Engineer: The target is a transcriptional regulator from Ponticaulis: MSDESKIIIEQMAALGQESRFRVFRHLMTAGPDGISAGALAEAMGIRPNTLSTHLGILSRCELIRARRDGRTLYYSANIEGVRDMLAGIVADCCNGHPEVCGVIDDVRVCS

The starting minibinder is: PSPEKERQQDRVYKMFASLAKRGQKLLDAYEAIEASGSTSAETKAKLRAIRKGVIDLAKDGKVLAAAFVEAFQ

Backbone model:
């Protein structure tokens, strides 16, 4: 079992929690320009400290990105990171079945 | 999102949770065997069970990937 397996397990765990998954889902729909933590907390009705924890976990797993614009951080889904996670999840199960790997290439929602 | 789309997305996070737990258990078991250095018949049986678990996890990983794409279209 490789370091890649540990990374993928951690990414799945990060998305396997309801409140954190809802944060991720919101960022997937918010677009590449992103949304500030303050605006996100208000939009979702979530406590700022809870949101900060979720954003930290998602960011460390490379499932979201932050860009700084002045004093404000804007968060967005990291589509490349999501694609890499899905590819890693499917990698062992391909077993020479290109049609499965083609599913990953068709992740249009993430692009 | 519609109520139907939200139900689809709820299935996805539950699949992530399930696969993460199963994957961690397999990883822990493998690392314990690796650390032991054992080559006993019992250890070989455990490795076969781990391999079967990885194959099963990979099958469910395909289902998860497809469900993810569908839920976020």
């Amino acid at each position: 079992m490789s370091d890649e397996s540990k990374i993928i397990i951690e990414q799945m765990a990060a998305l396997g929690q309801e409140s954190r998954f809802r944060v991720f889902r919101h960022l997937m729909t918010a677009g590449p320009d992103g949304i500030s933590a303050g605006a996100l907390a208000e939009a979702m009705g979530i406590r700022p400290n809870t949101l900060s924890t979720h954003l930290g976990i998602l960011s460390r797993c490379e499932l979201i990105r932050a860009r700084r614009d002045g004093r404000t951080l804007y968060y967005s889904a990291n589509i490349e990171g999501v694609r890499d996670m899905l590819a890693g999840i499917v990698a062992d199960c391909c077993n020479g079945h290109p049609e499965v790997c083609g599913v990953i290439d068709d992740v249009r929602v993430c692009s | 999102p519609s109520p139907e789309k939200e139900r689809q997305q709820d299935r996805v996070y539950k699949m992530f949770a399930s696969l993460a737990k199963r994957g961690q258990k397999l990883l822990d078991a493998y690392e314990a065997i690796e650390a032991s250095g054992s080559t006993s018949a019992e250890t070989k049986a455990k490795l076969r069970a781990i391999r079967k678990g990885v194959i099963d996890l990979a099958k469910d990983g395909k289902v998860l990937a497809a469900a993810f794409v569908e839920a976020f279209q």

Analyst: All structures and effects here are computed by a prediction model, and real binding may differ.

Engineer: What does the binder candidate Y13E+L19V+L64A do?

Analyst: Y13 rests against target E18 and F21, L19 meets target M12, and L64 grazes target I89. Computed binding stays about level. The binder shifts: E13 hydrogen-bonds to the backbone of target Q17, V19 keeps M12, and binder D10 pairs with target R25. Contacts lost elsewhere may offset these gains.

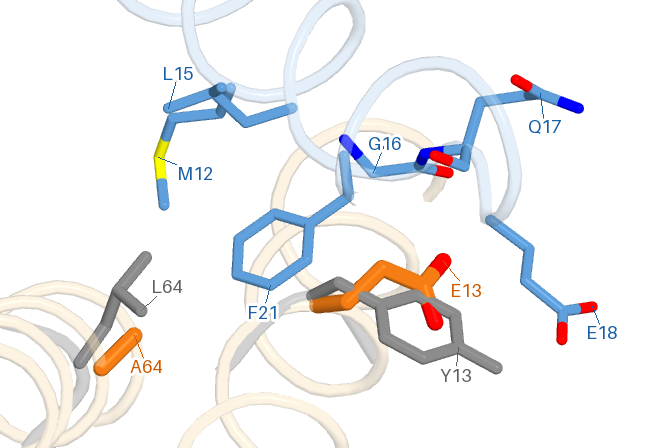
Y13E and L64A near target M12, E18 and F21, with old side chains overlaid in gray, new ones orange and target residues blue. Dashes in these pictures mark polar contacts in a single prediction; the text goes by what most predictions agree on, which may be fewer bonds.

Engineer: And A17L?

Analyst: A17, in the binder's first helix, sits against target G16. The mutation is predicted to impair binding. Leucine still touches G16, but the binder moves, suggesting too little room against the target's backbone.

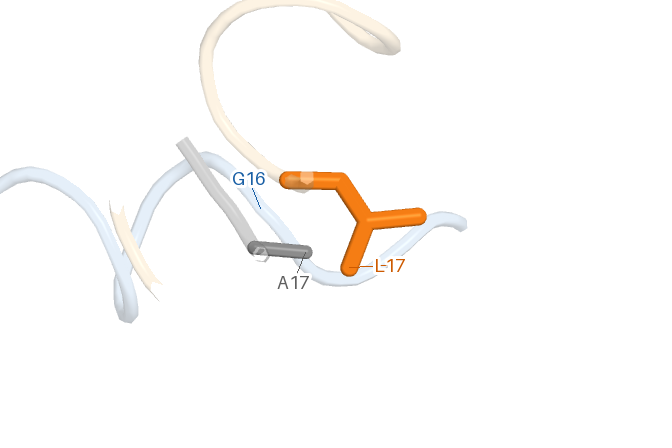
A17L beside target G16.

Engineer: What about Y13R+K14R+K44Q?

Analyst: Y13 contacts target E18 and F21, while neither lysine has a steady partner. The predicted effect is positive, making this the best design so far. R13 keeps those contacts and hydrogen-bonds to the backbone of target G16, and binder D10 no longer lies near the like-charged E18. Arginine plausibly suits this acidic neighborhood, though no mutation is isolated.

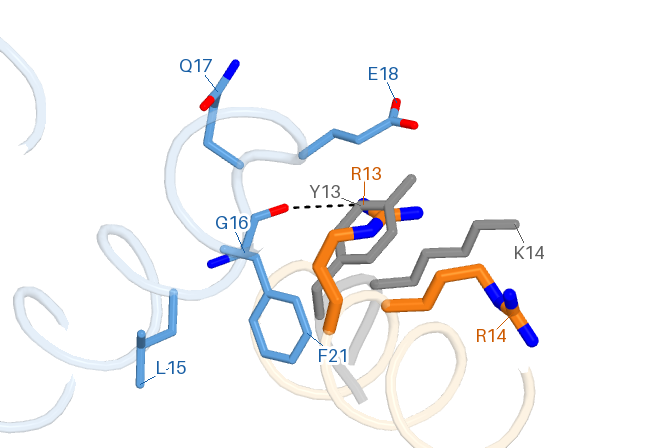
Y13R and K14R with target G16, E18 and F21.

Engineer: Building on that, G23L+A65V+F72V?

Analyst: G23 brushes target I9, A65 brushes target L86 and V90, and F72 lies against target F21, R25 and M28. This candidate is far less likely to bind, by the model, which finds no reliable placement. Crowding at the small positions or losing the ring could be responsible.

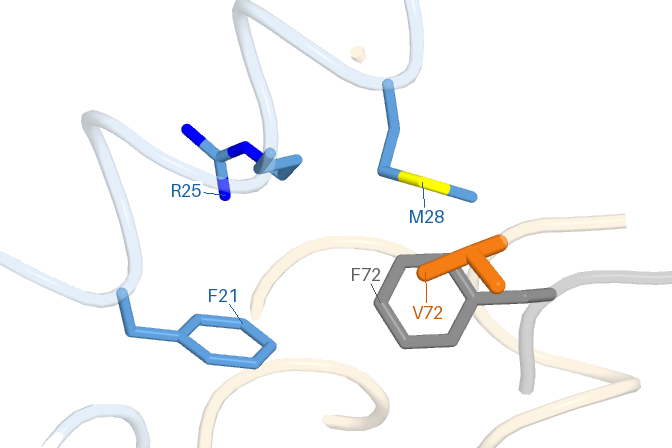
F72V with target F21, R25 and M28.

Engineer: How does Y30F fare?

Analyst: Y30, in the first helix, touches target M1. Computed binding goes down sharply, and the binder's position becomes uncertain. Only a hydroxyl is removed, and the M1 contact doesn't explain so large an effect.

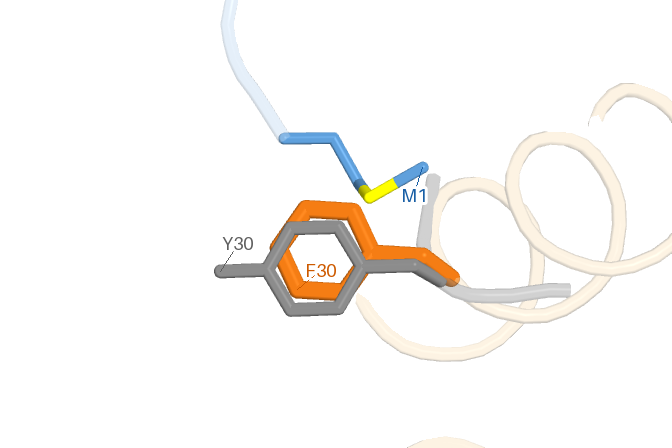
Y30F overlaid on the earlier design, near target M1.

Engineer: And F72D?

Analyst: The F72 ring, ending the second helix, covers target F21, R25 and M28. Expect a much weaker binder, according to the model. Aspartate only skims M28, and the binder shifts. Despite the nearby arginine, this patch apparently needs nonpolar bulk, which valine also supplies less of.

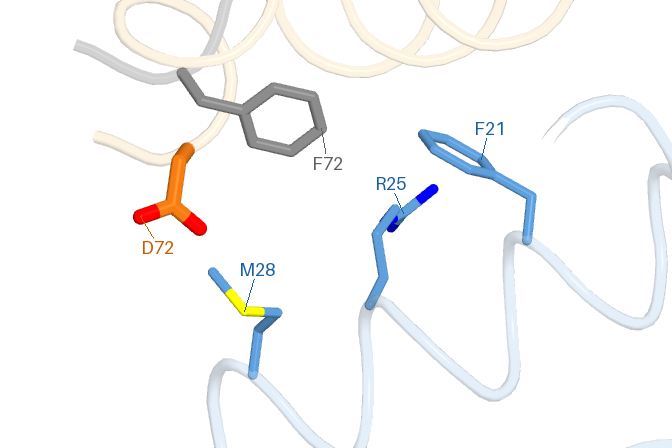
F72D with target F21, R25 and M28.

Engineer: What happens with Y30M?

Analyst: This replaces the tyrosine against target M1 with a flexible, nonpolar chain. The predicted effect is strongly negative, with no dependable binding arrangement. Methionine and phenylalanine both lack the hydroxyl, so it may matter, though no contact shows why.

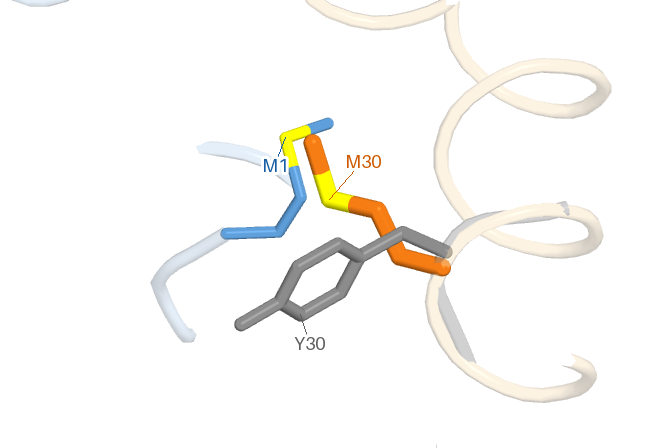
Y30M overlaid on the earlier design, near target M1.

Engineer: Q9L+R13M+A65E?

Analyst: Q9 touches target F21 and R25, R13 bonds to target G16's backbone, and A65 lightly meets target L86 and V90. Together, the mutations are predicted to impair binding severely, leaving the complex ill-defined. Glutamate beside those nonpolar residues could be costly, but the cause isn't isolated.

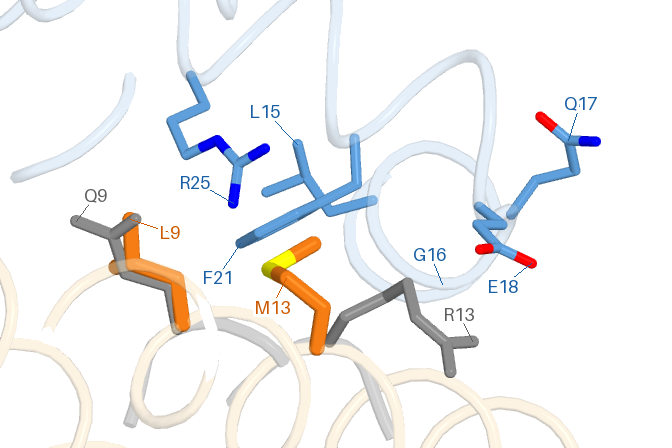
R13M and Q9L overlaid on the earlier design, with target G16, E18, F21 and R25.

Engineer: What does K46R do?

Analyst: K46, in the second helix, has no lasting target contact. Computed binding hardly moves. Arginine preserves the charge and likewise stays clear of the target.

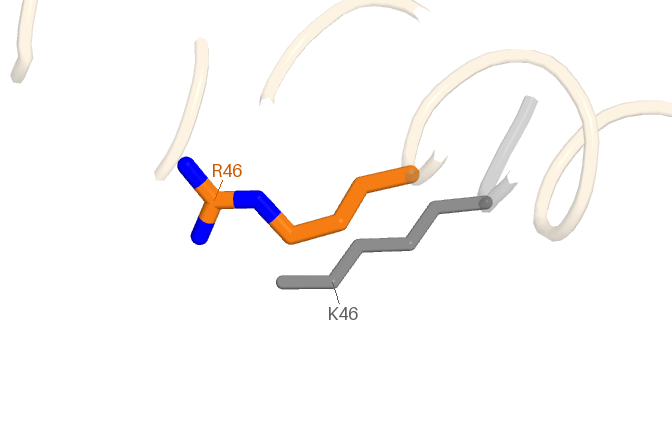
K46R, with no target residue close enough to draw.

Engineer: And Q9F?

Analyst: Q9, in the first helix, lies against target F21 and R25. This is expected to be a stronger binder, and it becomes the best design so far. F9 keeps both partners, while binder F72 now also reaches target F24. An aromatic face probably fits F21's ring and R25's long side chain better than an amide does.

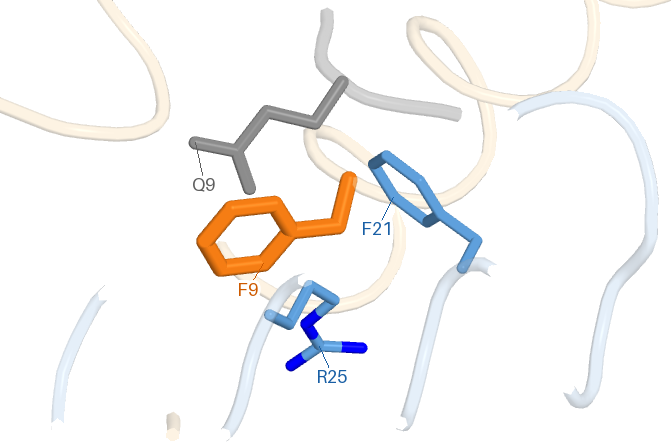
Q9F with target F21 and R25.

Engineer: With F9 in place, A67D?

Analyst: A67, in the second helix, has no regular target partner. The predicted effect is neutral. Aspartate finds none either, which probably makes its charge tolerable.

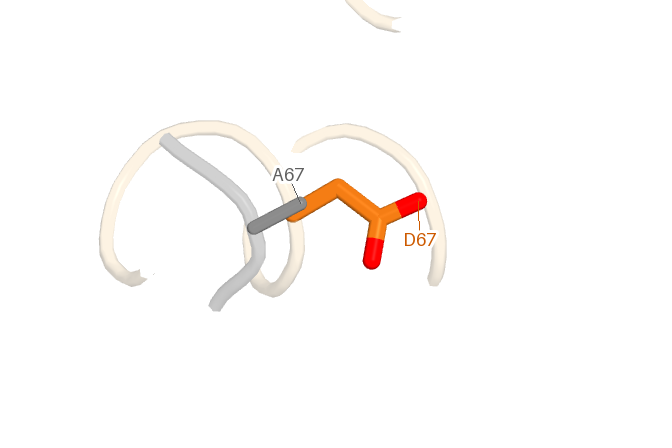
A67D, with no target residue within drawing range.

Engineer: How about F9Y+R51Q+K62L?

Analyst: F9 contacts target F21 and R25, R51 has no steady contact, and K62 meets target V90. The candidate is about as likely to bind, by the model. Y9 keeps R25 but loses F21, L62 adds target C93, and binder I55 reaches target H97. These changes may cancel.

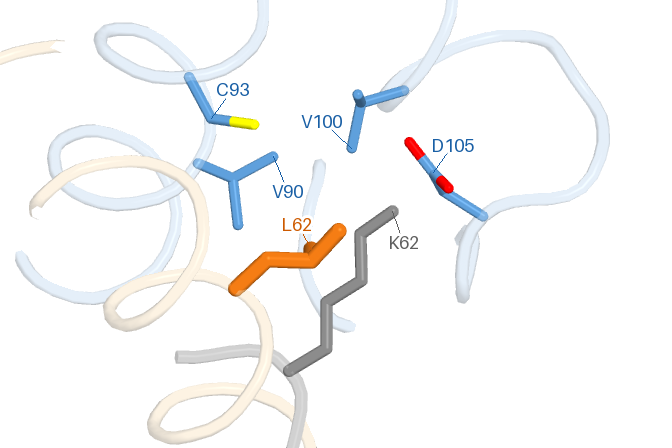
K62L with target V90, C93 and V100.

Engineer: R13M+R14K+L19M?

Analyst: R13 spans target G16, Q17, E18 and F21, R14 has no stable partner, and L19 touches target M12. Predicted binding is essentially unchanged. M13 loses the backbone hydrogen bond but covers the same residues, and M19 retains M12. A long side chain at 13 may therefore suffice without the charge, and methionine alone probably doesn't explain the Q9L+R13M+A65E result.

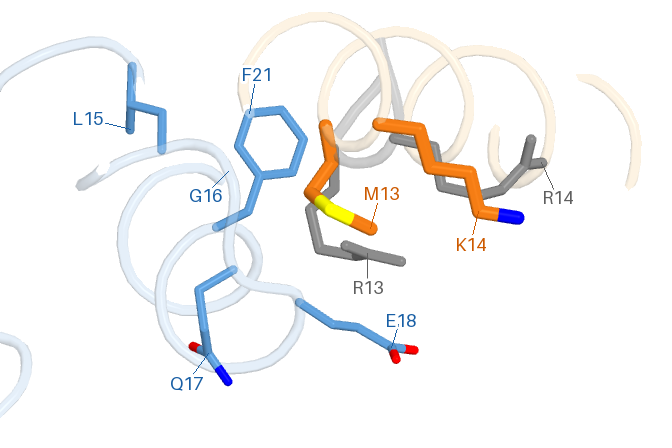
R13M and R14K with target G16, Q17, E18 and F21.

Engineer: What about A58T?

Analyst: A58, in the second helix, currently makes no consistent target contact. Computed binding holds steady. Threonine just reaches target V90, A91 and D92, presumably too lightly to matter.

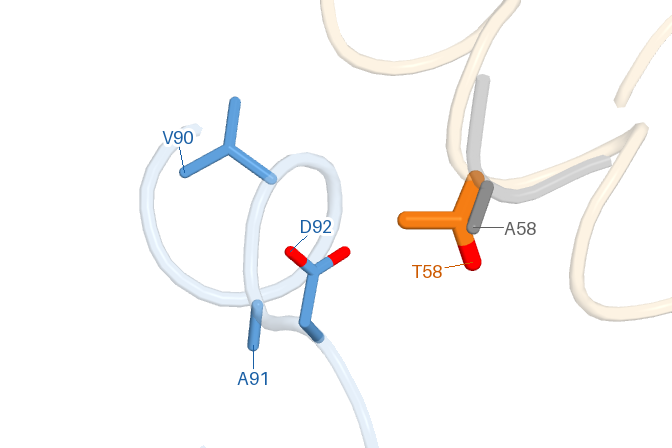
A58T near target V90, A91 and D92.

Engineer: And A17S+R51V+A58R?

Analyst: A17 adjoins target G16, while R51 and A58 lack steady partners. The model predicts little change in binding. S17 stays against G16, consistent with a need for something small. V51 meets target I104, and R58 hydrogen-bonds to target A91's backbone while touching D92 and C93. These added contacts bring no evident net gain.

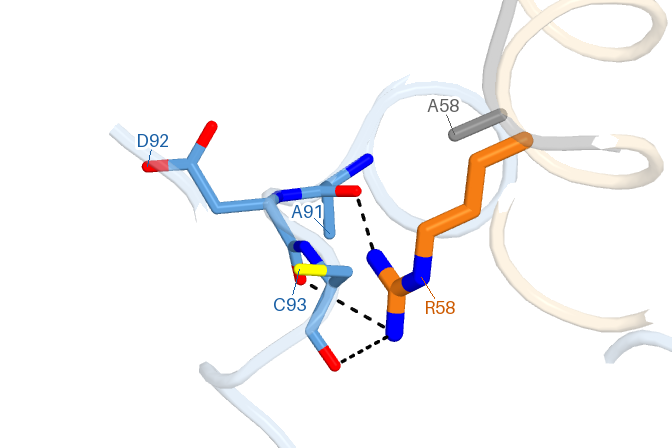
A58R with target A91, D92 and C93.

Engineer: What does R13M+K62Y+F68M do?

Analyst: R13 bonds to target G16, K62 touches target V90, and F68 nestles among target F24, V82 and L86. Computed binding goes down. M13 lacks the hydrogen bond, Y62 trades V90 for target V103, and M68 keeps only L86. Since M13 was tolerated in another combination, the lost ring at 68 or the change at 62 seems the likelier cause.

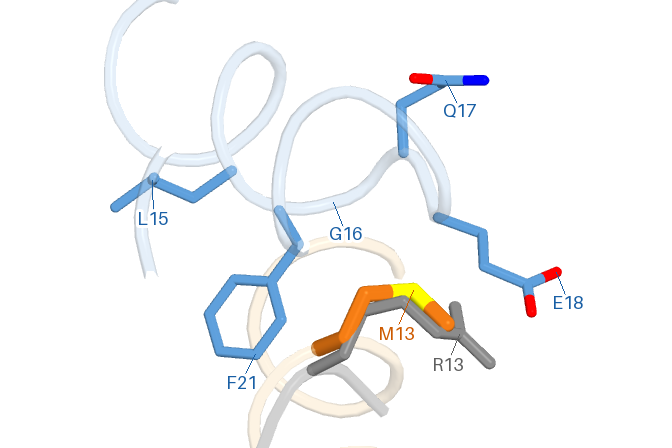
R13M with target G16, Q17, E18 and F21.

Engineer: Which design is best overall?

Analyst: The one carrying Q9F+Y13R+K14R+K44Q, predicted to bind far better than the start, with a confidently modelled interface: PSPEKERQFDRVRRMFASLAKRGQKLLDAYEAIEASGSTSAETQAKLRAIRKGVIDLAKDGKVLAAAFVEAFQ

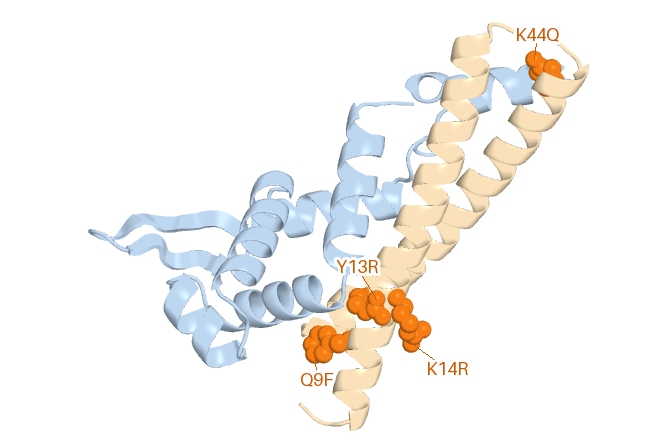
The final complex, with the target pale blue, the binder pale orange and side chains that differ from the start as orange spheres.

Engineer: What does this target want from a binder?

Analyst: The predictions favor aromatic coverage of its nonpolar surface. Binder F9 and F72 share target F21 and R25, with F72 extending to F24 and M28, while binder F68 covers target F24, V82 and L86. They also favor a long side chain such as arginine at binder position 13, a small one at 17, and tyrosine at 30.

Binder F16, against target M12, L15, F21 and M85, looks central but is untested, as are the salt bridges from binder E6 to target R25 and binder E31 to target K6. Binder positions 46, 58 and 67 tolerate the changes tried. The model argues against bulk at 17, replacing Y30, and a small or charged residue at 72. Enlarging G23 or A65 and replacing F68 also look risky, though that evidence comes only from combined mutations.